Target, the TsaB subunit of bacterial N6-L-threonylcarbamoyladenine synthase: MVGVYKDGVKFDEITTDEHVSEALIKILENLSSKFNITKIIYANTPGSFMGLKVAYVILKTFSLVKGCEFYAVSGFSLNGGQAIRANKNLSFVLKNGEISLEKVEPVRFVLPLNLDELKLNSDTLPNYIIQAV

Starting nanobody, numbered sequentially rather than by an antibody scheme: QVKLEESGGGLVQAGRSLRLSCAASEHTDSLQILGWFRQAPGKERESVAVILTKYGFISYADSVKGRFTISRDNAKKTLYLQMNSLKPEDTAVYYCAATRRLDFDDLSWGQGTQVTVSS

Predicted starting complex, target first:
């Protein structure tokens, strides 16, 4: 899920079922052909090592080379602090500042209408949740 | 650590072309990040072009897009930068950078090659 913002207000939203690396590259190439991208915001937690690392490195490369701003948000800020899908059976759950894996239904992300609703973090490094099962 | 050595820099008139080469100590398919960076006098080093080899992702700085082309030859262990329509603003030391890891903080750097574009 990717929101496109102009002057801090959402004007488009892109949803895809494709693999994150392929989808993200296609979306970036398409948007950069239409717009001058000045800011990138991604959810750096929670997530798997591979999912977050792939997203981070593609977005970091783009931001570094294009000279746009790069920020992170918590994925929990995008669904009211509810469960986020980890795999087919488990979800990431935030309780008392700690993240665990639980068998609960995930809640969908809802992107804000206004960007100023987000608490942006300049530390964009992925915050991985790695669990041996 | 991958070892990198740039060559092909020099003095060139504006509007002309130059091709930089970077010899790597290993095949470019084993390197996850490959790139060219440059530093003009009194300025910070900036990225020019970067390849994420595993994903086939190539990104160019807006100042060089359409004029410069990054490429690689895996068999020759070489990264290239074709620089067309050179401008005085392209005058800089050009650095090759690469790493086996998908981590920009793990880049190995070449010694740099001077490119000077005269008007």
């Amino acid at each position: 899920m990717v929101g496109v913002y102009k002057d801090g207000v959402k004007f488009d939203e892109i949803t895809t079922d494709e693999h994150v690396s392929e989808a993200l590259i296609k979306i970036l190439e398409n948007l950069s052909s239409k717009f001058n991208i000045t800011k990138i915001i991604y959810a750096n937690t929670p997530g798997s090592f591979m999912g977050l690392k792939v997203a981070y490195v593609i977005l970091k490369t783009f931001s570094l080379v294009k000279g746009c701003e790069f920020y992170a948000v918590s994925g929990f800020s995008l669904n009211g602090g509810q469960a986020i899908r980890a795999n087919k059976n488990l979800s990431f759950v935030l309780k008392n500042g700690e993240i665990s894996l639980e068998k609960v239904e995930p809640v969908r992300f809802v992107l804000p209408l206004n960007l100023d609703e987000l608490k942006l973090n300049s530390d964009t490094l992925p915050n991985y949740i790695i669990q041996a099962v | 650590q991958v070892k990198l050595e740039e060559s092909g820099g020099g003095l060139v008139q504006a509007g002309r072309s130059l091709r930089l080469s970077c010899a790597a100590s290993e095949h470019t398919d084993s390197l996850q990040i490959l790139g060219w960076f440059r530093q003009a006098p009194g300025k910070e080093r900036e990225s020019v072009a970067v390849i994420l080899t595993k994903y086939g992702f190539i990104s160019y700085a807006d100042s060089v897009k359409g004029r410069f082309t990054i490429s690689r030859d895996n068999a020759k262990k070489t990264l290239y930068l074709q620089m067309n329509s050179l401008k005085p603003e392209d005058t800089a030391v050009y650095y090759c950078a690469a790493t086996r890891r998908l981590d920009f903080d793990d880049l190995s750097w070449g010694q740099g090659t001077q490119v000077t574009v005269s008007s």

All structures and binding effects here are model predictions, and experiments might show something different.

## Mutant 1

The binder's F57, in CDR2, packs against target I25, I58, T61 and F62, while its F104, in CDR3, meets target K60, T61 and L64. What happens when F57I and F104L replace both rings with branched chains?

Predicted affinity falls sharply, and the starting design remains the template. No reliable pose emerges. Lost aromatic surface may be responsible, but the two mutations cannot be judged separately.

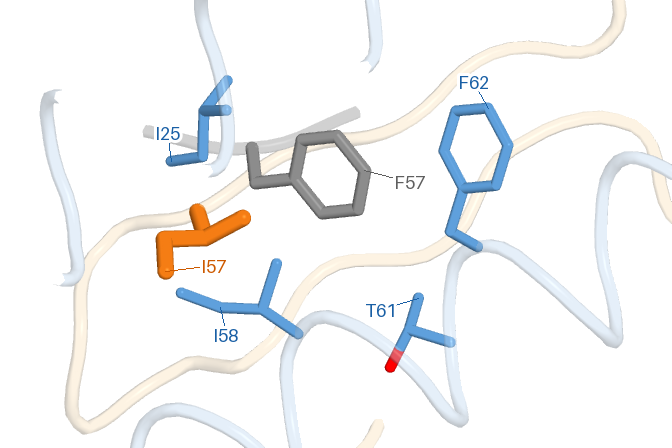
F57I beside target I25, I58, T61 and F62, with the old side chain gray, the new one orange and target residues blue. Throughout, dashed lines are the polar contacts of just the one model drawn; some don't hold up in repeat predictions, and the text doesn't count them.

## Mutant 2

How does F57P fare alone, putting proline where the ring covers target I25, I58, T61 and F62?

It is predicted to be severely damaging, with no dependable placement on the target. Proline has little reach and constrains the backbone, and either property could disrupt this largely hydrophobic contact.

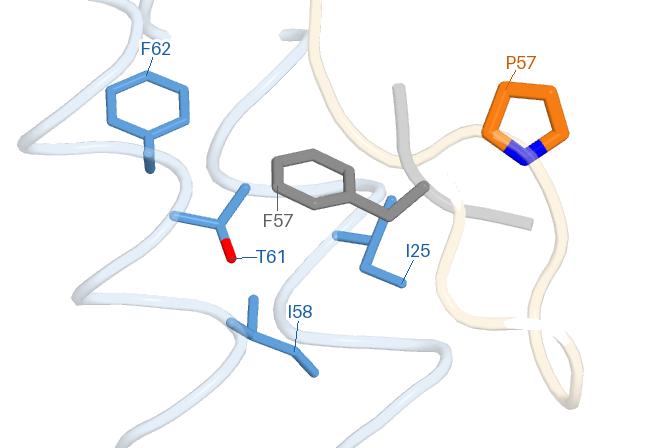
F57P with target I25, I58, T61 and F62.

## Mutant 3

The binder's V50, in CDR2, rests against target T61 and V65. What does the longer side chain of V50M do?

Predicted affinity rises, and this mutant becomes the template. M50 touches the same residues, although binder S47 loses a hydrogen bond to the backbone of target L64. The contacts do not explain the gain; flexible methionine may simply fill the space better.

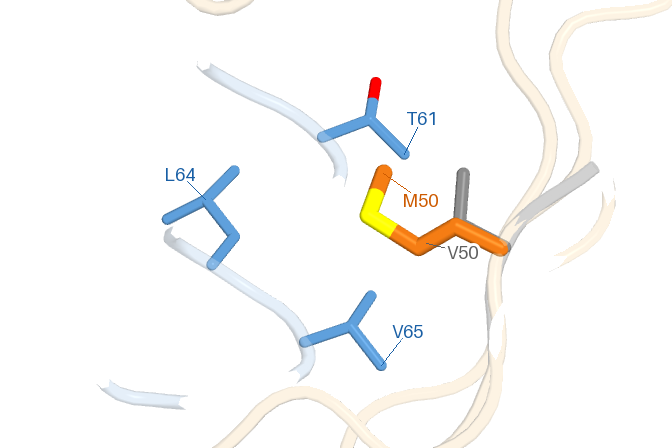
V50M with target T61, L64 and V65.

## Mutant 4

M50Q puts an amide where methionine meets target T61 and V65, and F57I removes the ring from target I25, I58, T61 and F62. How does the pair perform?

The predicted effect is strongly negative, and no convincing complex forms. Burying a polar group and shrinking a hydrophobic contact could each contribute.

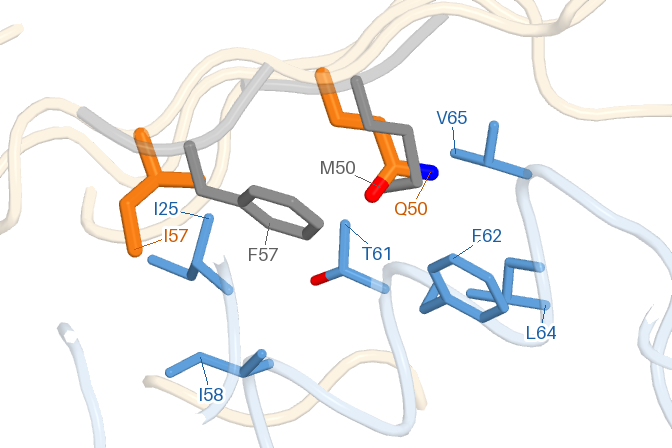
F57I and M50Q with target I25, I58, T61, F62, L64 and V65.

## Mutant 5

The binder's L52 contacts target V57, I58 and T61, its F57 holds the patch around target I25, and its F104 now spans target Y56, V57, K60, T61 and L64. What follows from L52I, F57L and F104R?

The combination is computed to be highly unfavorable, leaving the pose uncertain. Arginine near target K60 is one suspect and the missing ring at binder position 57 another.

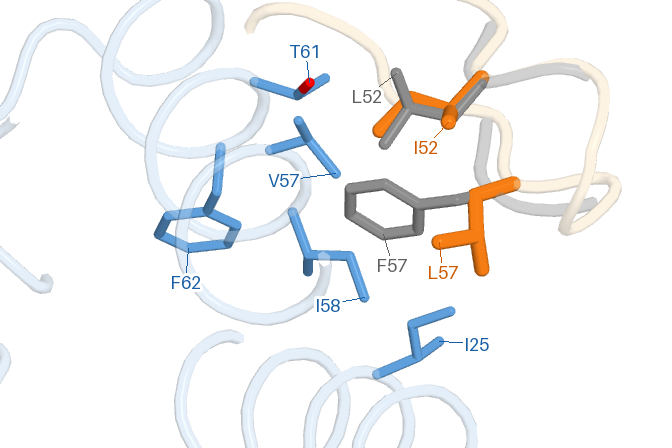
F57L and L52I, overlaid on the template's pose, with target I25, V57, I58, T61 and F62.

## Mutant 6

What does F104I do by itself, replacing the ring that lies against target Y56, V57, K60, T61 and L64?

It is predicted to be beneficial and joins the template. I104 keeps target Y56, K60 and L64, and binder D105 now packs against and hydrogen-bonds to target Y56. Meanwhile, binder F57 loses target I58 and T61, and binder L102 loses a backbone hydrogen bond to target K53. The smaller side chain may let CDR3 settle closer to the tyrosine, outweighing those losses.

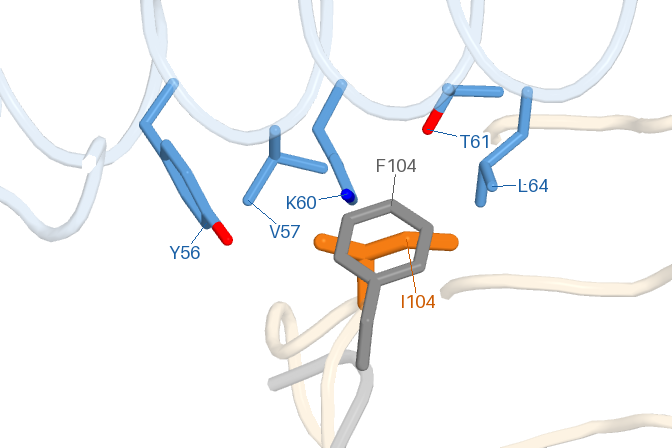
F104I with target Y56, V57, K60, T61 and L64.

## Mutant 7

In CDR2, the binder's Y55 touches target S21, I25 and V54, and its F57 touches target I25 and F62. What comes of Y55D with F57I?

Predicted affinity drops steeply, with no trustworthy pose. Aspartate may sit poorly beside nonpolar residues, but every mutant containing F57I has fared this way, so Y55D's share is unknown.

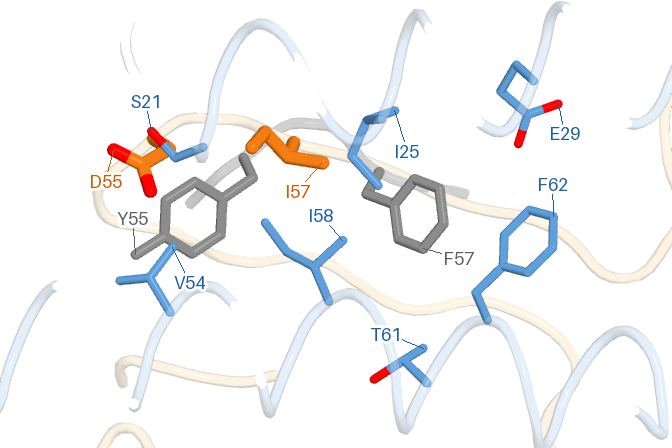
F57I and Y55D with target S21, I25, E29, V54, I58, T61 and F62.

## Mutant 8

Y55L, L102G and I104V all trim binder side chains. Y55 meets target S21, I25 and V54; L102 meets target V57; and I104 meets target Y56, K60 and L64. How does the interface respond?

The set is predicted to be strongly deleterious, and the binding arrangement is unresolved. Too much packing may be lost at once, and glycine could also loosen CDR3.

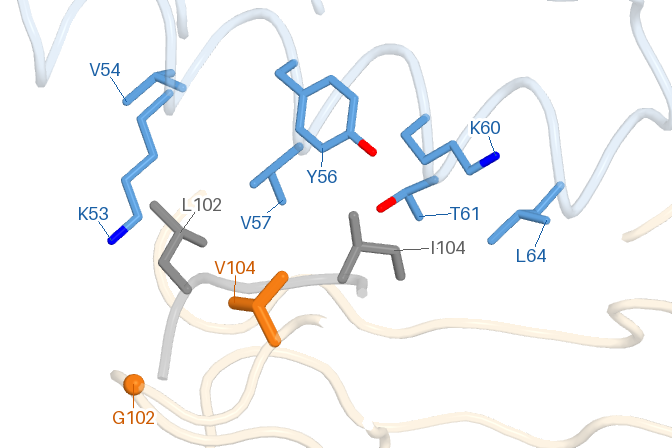
I104V and L102G, overlaid on the template's pose, with target K53, V54, Y56, V57, K60, T61 and L64.

## Mutant 9

Y55Q removes the ring touching target S21, I25 and V54, while L102F adds one where leucine touches target V57. What is the net result?

The exchange is predicted to be advantageous, and both mutations enter the template. Q55 retains only target I25, but F102 packs against target V54 and V57 and regains the backbone hydrogen bond to target K53. The new ring plausibly takes over at target V54, though neither mutation is tested alone.

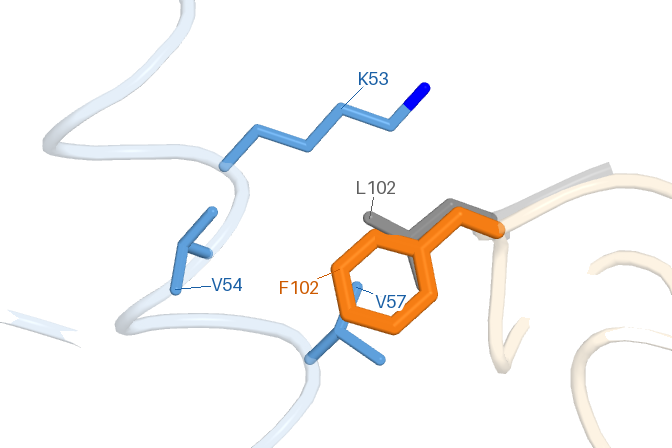
L102F with target K53, V54 and V57.

## Mutant 10

The binder's S59 contacts target V65, its R101 has no lasting contact, and its D103 only grazes target V57. What do S59Q, R101E and D103N bring?

The predicted effect is positive, so all three are carried forward. Q59 reaches target F62 as well as V65, and binder F57 recovers target I58. Neither E101 nor N103 holds a contact. Glutamine's extra reach may help, but so might the altered charges near this lysine-bearing surface.

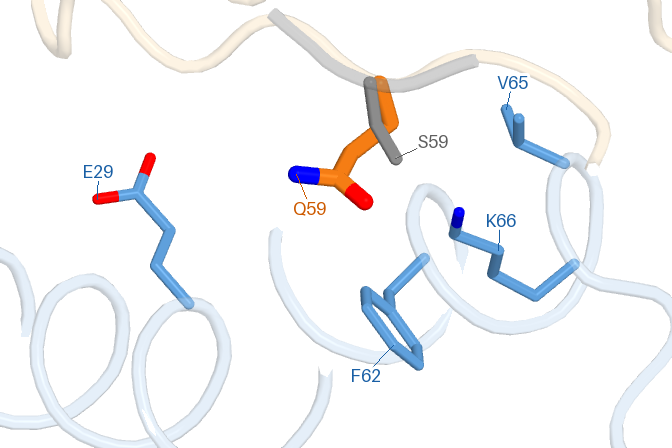
S59Q with target E29, F62, V65 and K66.

## Mutant 11

The binder's I33, in CDR1, just brushes target V57, and its Q55 lies against target I25. What happens with two new positive charges, I33K and Q55R?

Predicted affinity falls a long way, and no credible pose is found. Either charge could be costly beside nonpolar residues or near the target's lysines.

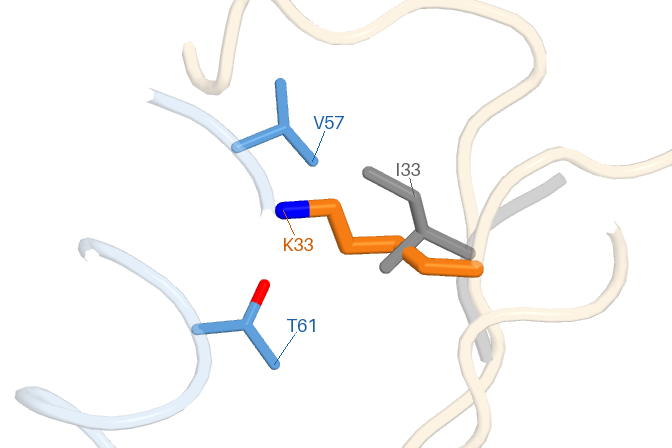
I33K, overlaid on the template's pose, with target V57 and T61.

## Mutant 12

The binder's F102 packs against target K53, V54 and V57, with a backbone hydrogen bond to that lysine. How does F102V compare?

It is computed to be very unfavorable. V102 keeps only packing with target K53. Binder I104 picks up target T61, but both it and D105 stop packing against target Y56. Valine seems too short to span the patch and hold the neighboring loop in place.

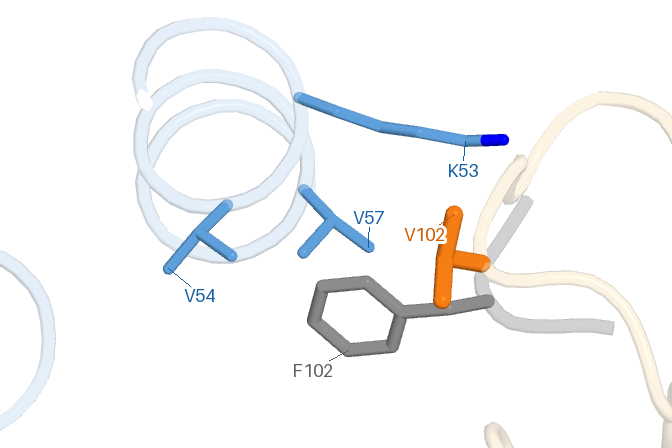
F102V with target K53, V54 and V57.

## Mutant 13

The binder's D105 packs against target Y56 and hydrogen-bonds to it. What does the nonpolar replacement D105M do?

It is predicted to be highly damaging. The pose shifts and M105 finds no stable partner. Binder F102 loses its hydrogen bond to target K53, and binder I104 loses target Y56. The aspartate's bond probably helps position CDR3 as a whole.

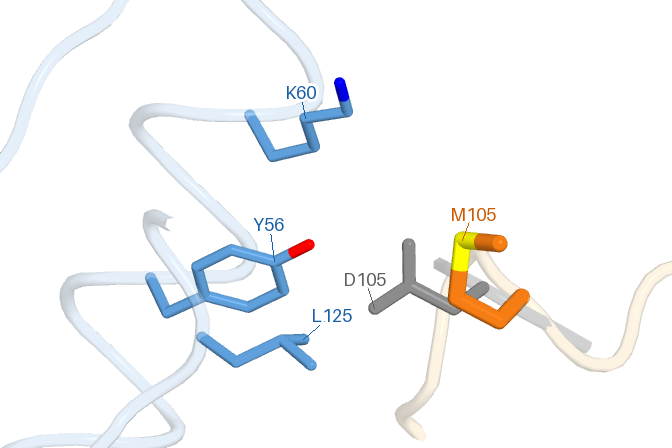
D105M with target Y56, K60 and L125.

## Mutant 14

The binder's F57 now sits against target I25, I58 and F62. How does the larger ring of F57W fare?

It is predicted to be neutral, and the template keeps phenylalanine. W57 preserves those contacts, adds target L28 and hydrogen-bonds to target E29, while binder L52 loses target V57. The site appears to accept a bigger aromatic group, with gains and losses perhaps cancelling.

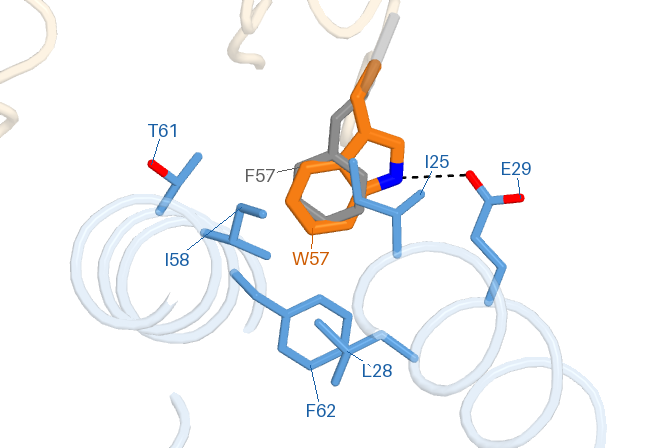
F57W with target I25, L28, E29, I58, T61 and F62.

## Mutant 15

The binder's I104 nestles against target Y56, K60 and L64. What is the effect of I104R alone?

Predicted affinity plunges, and the binder has no well-defined placement. Arginine likely puts charge into a spot suited to nonpolar packing, next to the like-charged target K60. This could also account for mutant 5.

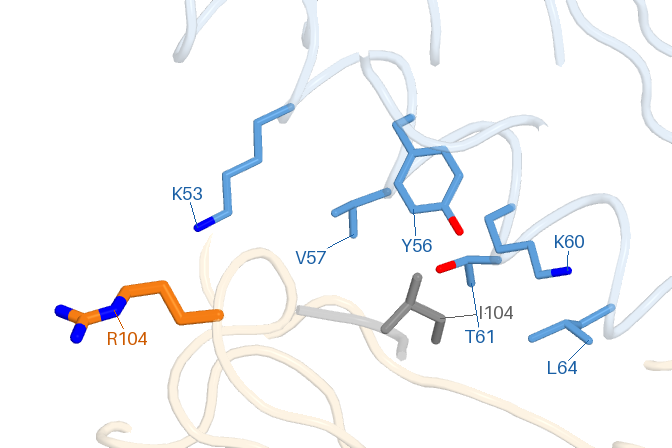
I104R, overlaid on the template's pose, with target K53, Y56, V57, K60, T61 and L64.

## Mutant 16

I104W enlarges the side chain touching target Y56, K60 and L64, and D105W replaces the hydrogen-bond partner of target Y56. What do adjacent tryptophans do?

The predicted effect is heavily negative. W104 packs against target K60, T61 and L64 and hydrogen-bonds to T61, and binder F37 gains target L64. However, W105 makes no persistent contact, neither tryptophan holds target Y56, and binder F102 loses its bond to target K53. As in mutant 13, removing D105 may be enough to explain this.

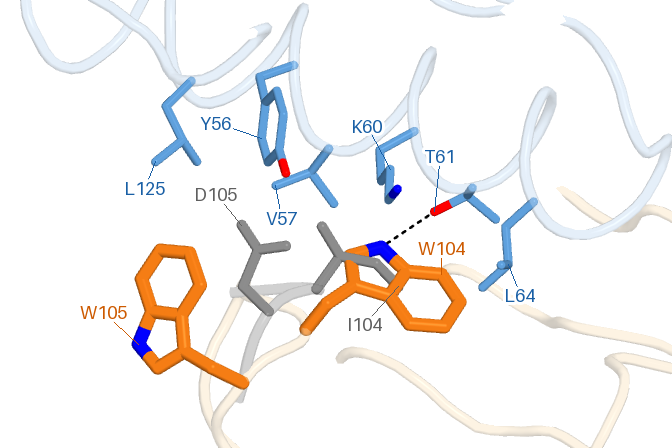
I104W and D105W with target Y56, V57, K60, T61, L64 and L125.

## Mutant 17

The binder's Q59 touches target F62 and V65; its F102 touches target K53, V54 and V57; and its I104 touches target Y56, K60 and L64. What results from Q59K, F102V and I104F?

The trio is predicted to be severely deleterious. K59 adds contact with the like-charged target K66, and F104 adds target V57 and T61, but V102 loses target V54 and the bond to target K53. CDR2 contacts rearrange, and binder Y60 loses its backbone hydrogen bond to target K66. F102V, already costly alone, may account for much of the drop.

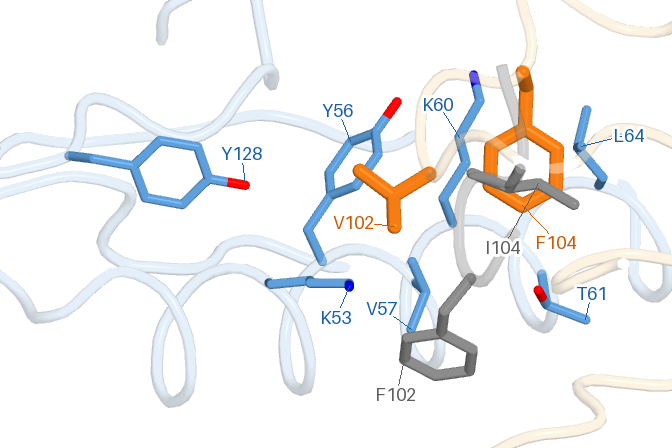
I104F and F102V with target K53, Y56, V57, K60, T61, L64 and Y128.

## What the target wants

Mutant 10 is the best design overall, carrying V50M, Y55Q, S59Q, R101E, L102F, D103N and F104I. Its predicted affinity is far above the starting design's, though the modelled interface is only moderately certain.

Its sequence: QVKLEESGGGLVQAGRSLRLSCAASEHTDSLQILGWFRQAPGKERESVAMILTKQGFIQYADSVKGRFTISRDNAKKTLYLQMNSLKPEDTAVYYCAATREFNIDDLSWGQGTQVTVSS

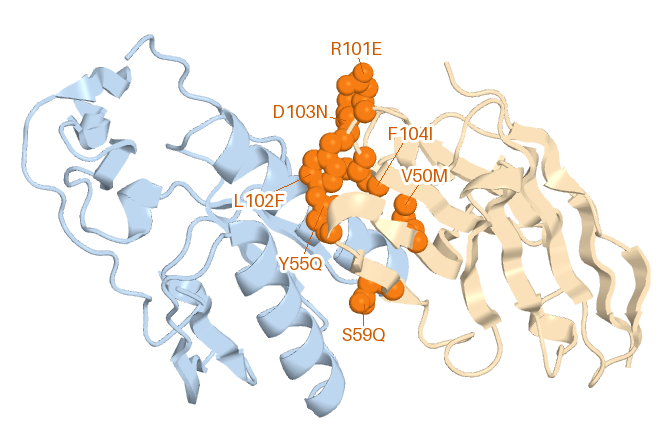
The final complex, with the target pale blue, the binder pale orange and side chains that differ from the start as orange spheres.

The predictions favor hydrophobic coverage of the target's helical surface, secured by a few polar bonds. In CDR2, they favor an aromatic ring at position 57 against target I25, I58 and F62, and methionine at 50 against target T61 and V65. The binder's L52 supplies further packing, and glutamines fit at 55 and 59. In the framework, Y60 forms a backbone hydrogen bond and D62 a salt bridge, both with target K66.

In CDR3, they favor phenylalanine at 102 over target K53, V54 and V57, isoleucine at 104 against target Y56, K60 and L64, and aspartate at 105 bonding to target Y56.

The predictions argue against losing the ring at binder position 57, shortening 102, placing positive charge at 104 or swapping D105 for a hydrophobic residue. Extra contacts do not guarantee higher predicted affinity, particularly when they come with the loss of the bonds to target K53 and Y56.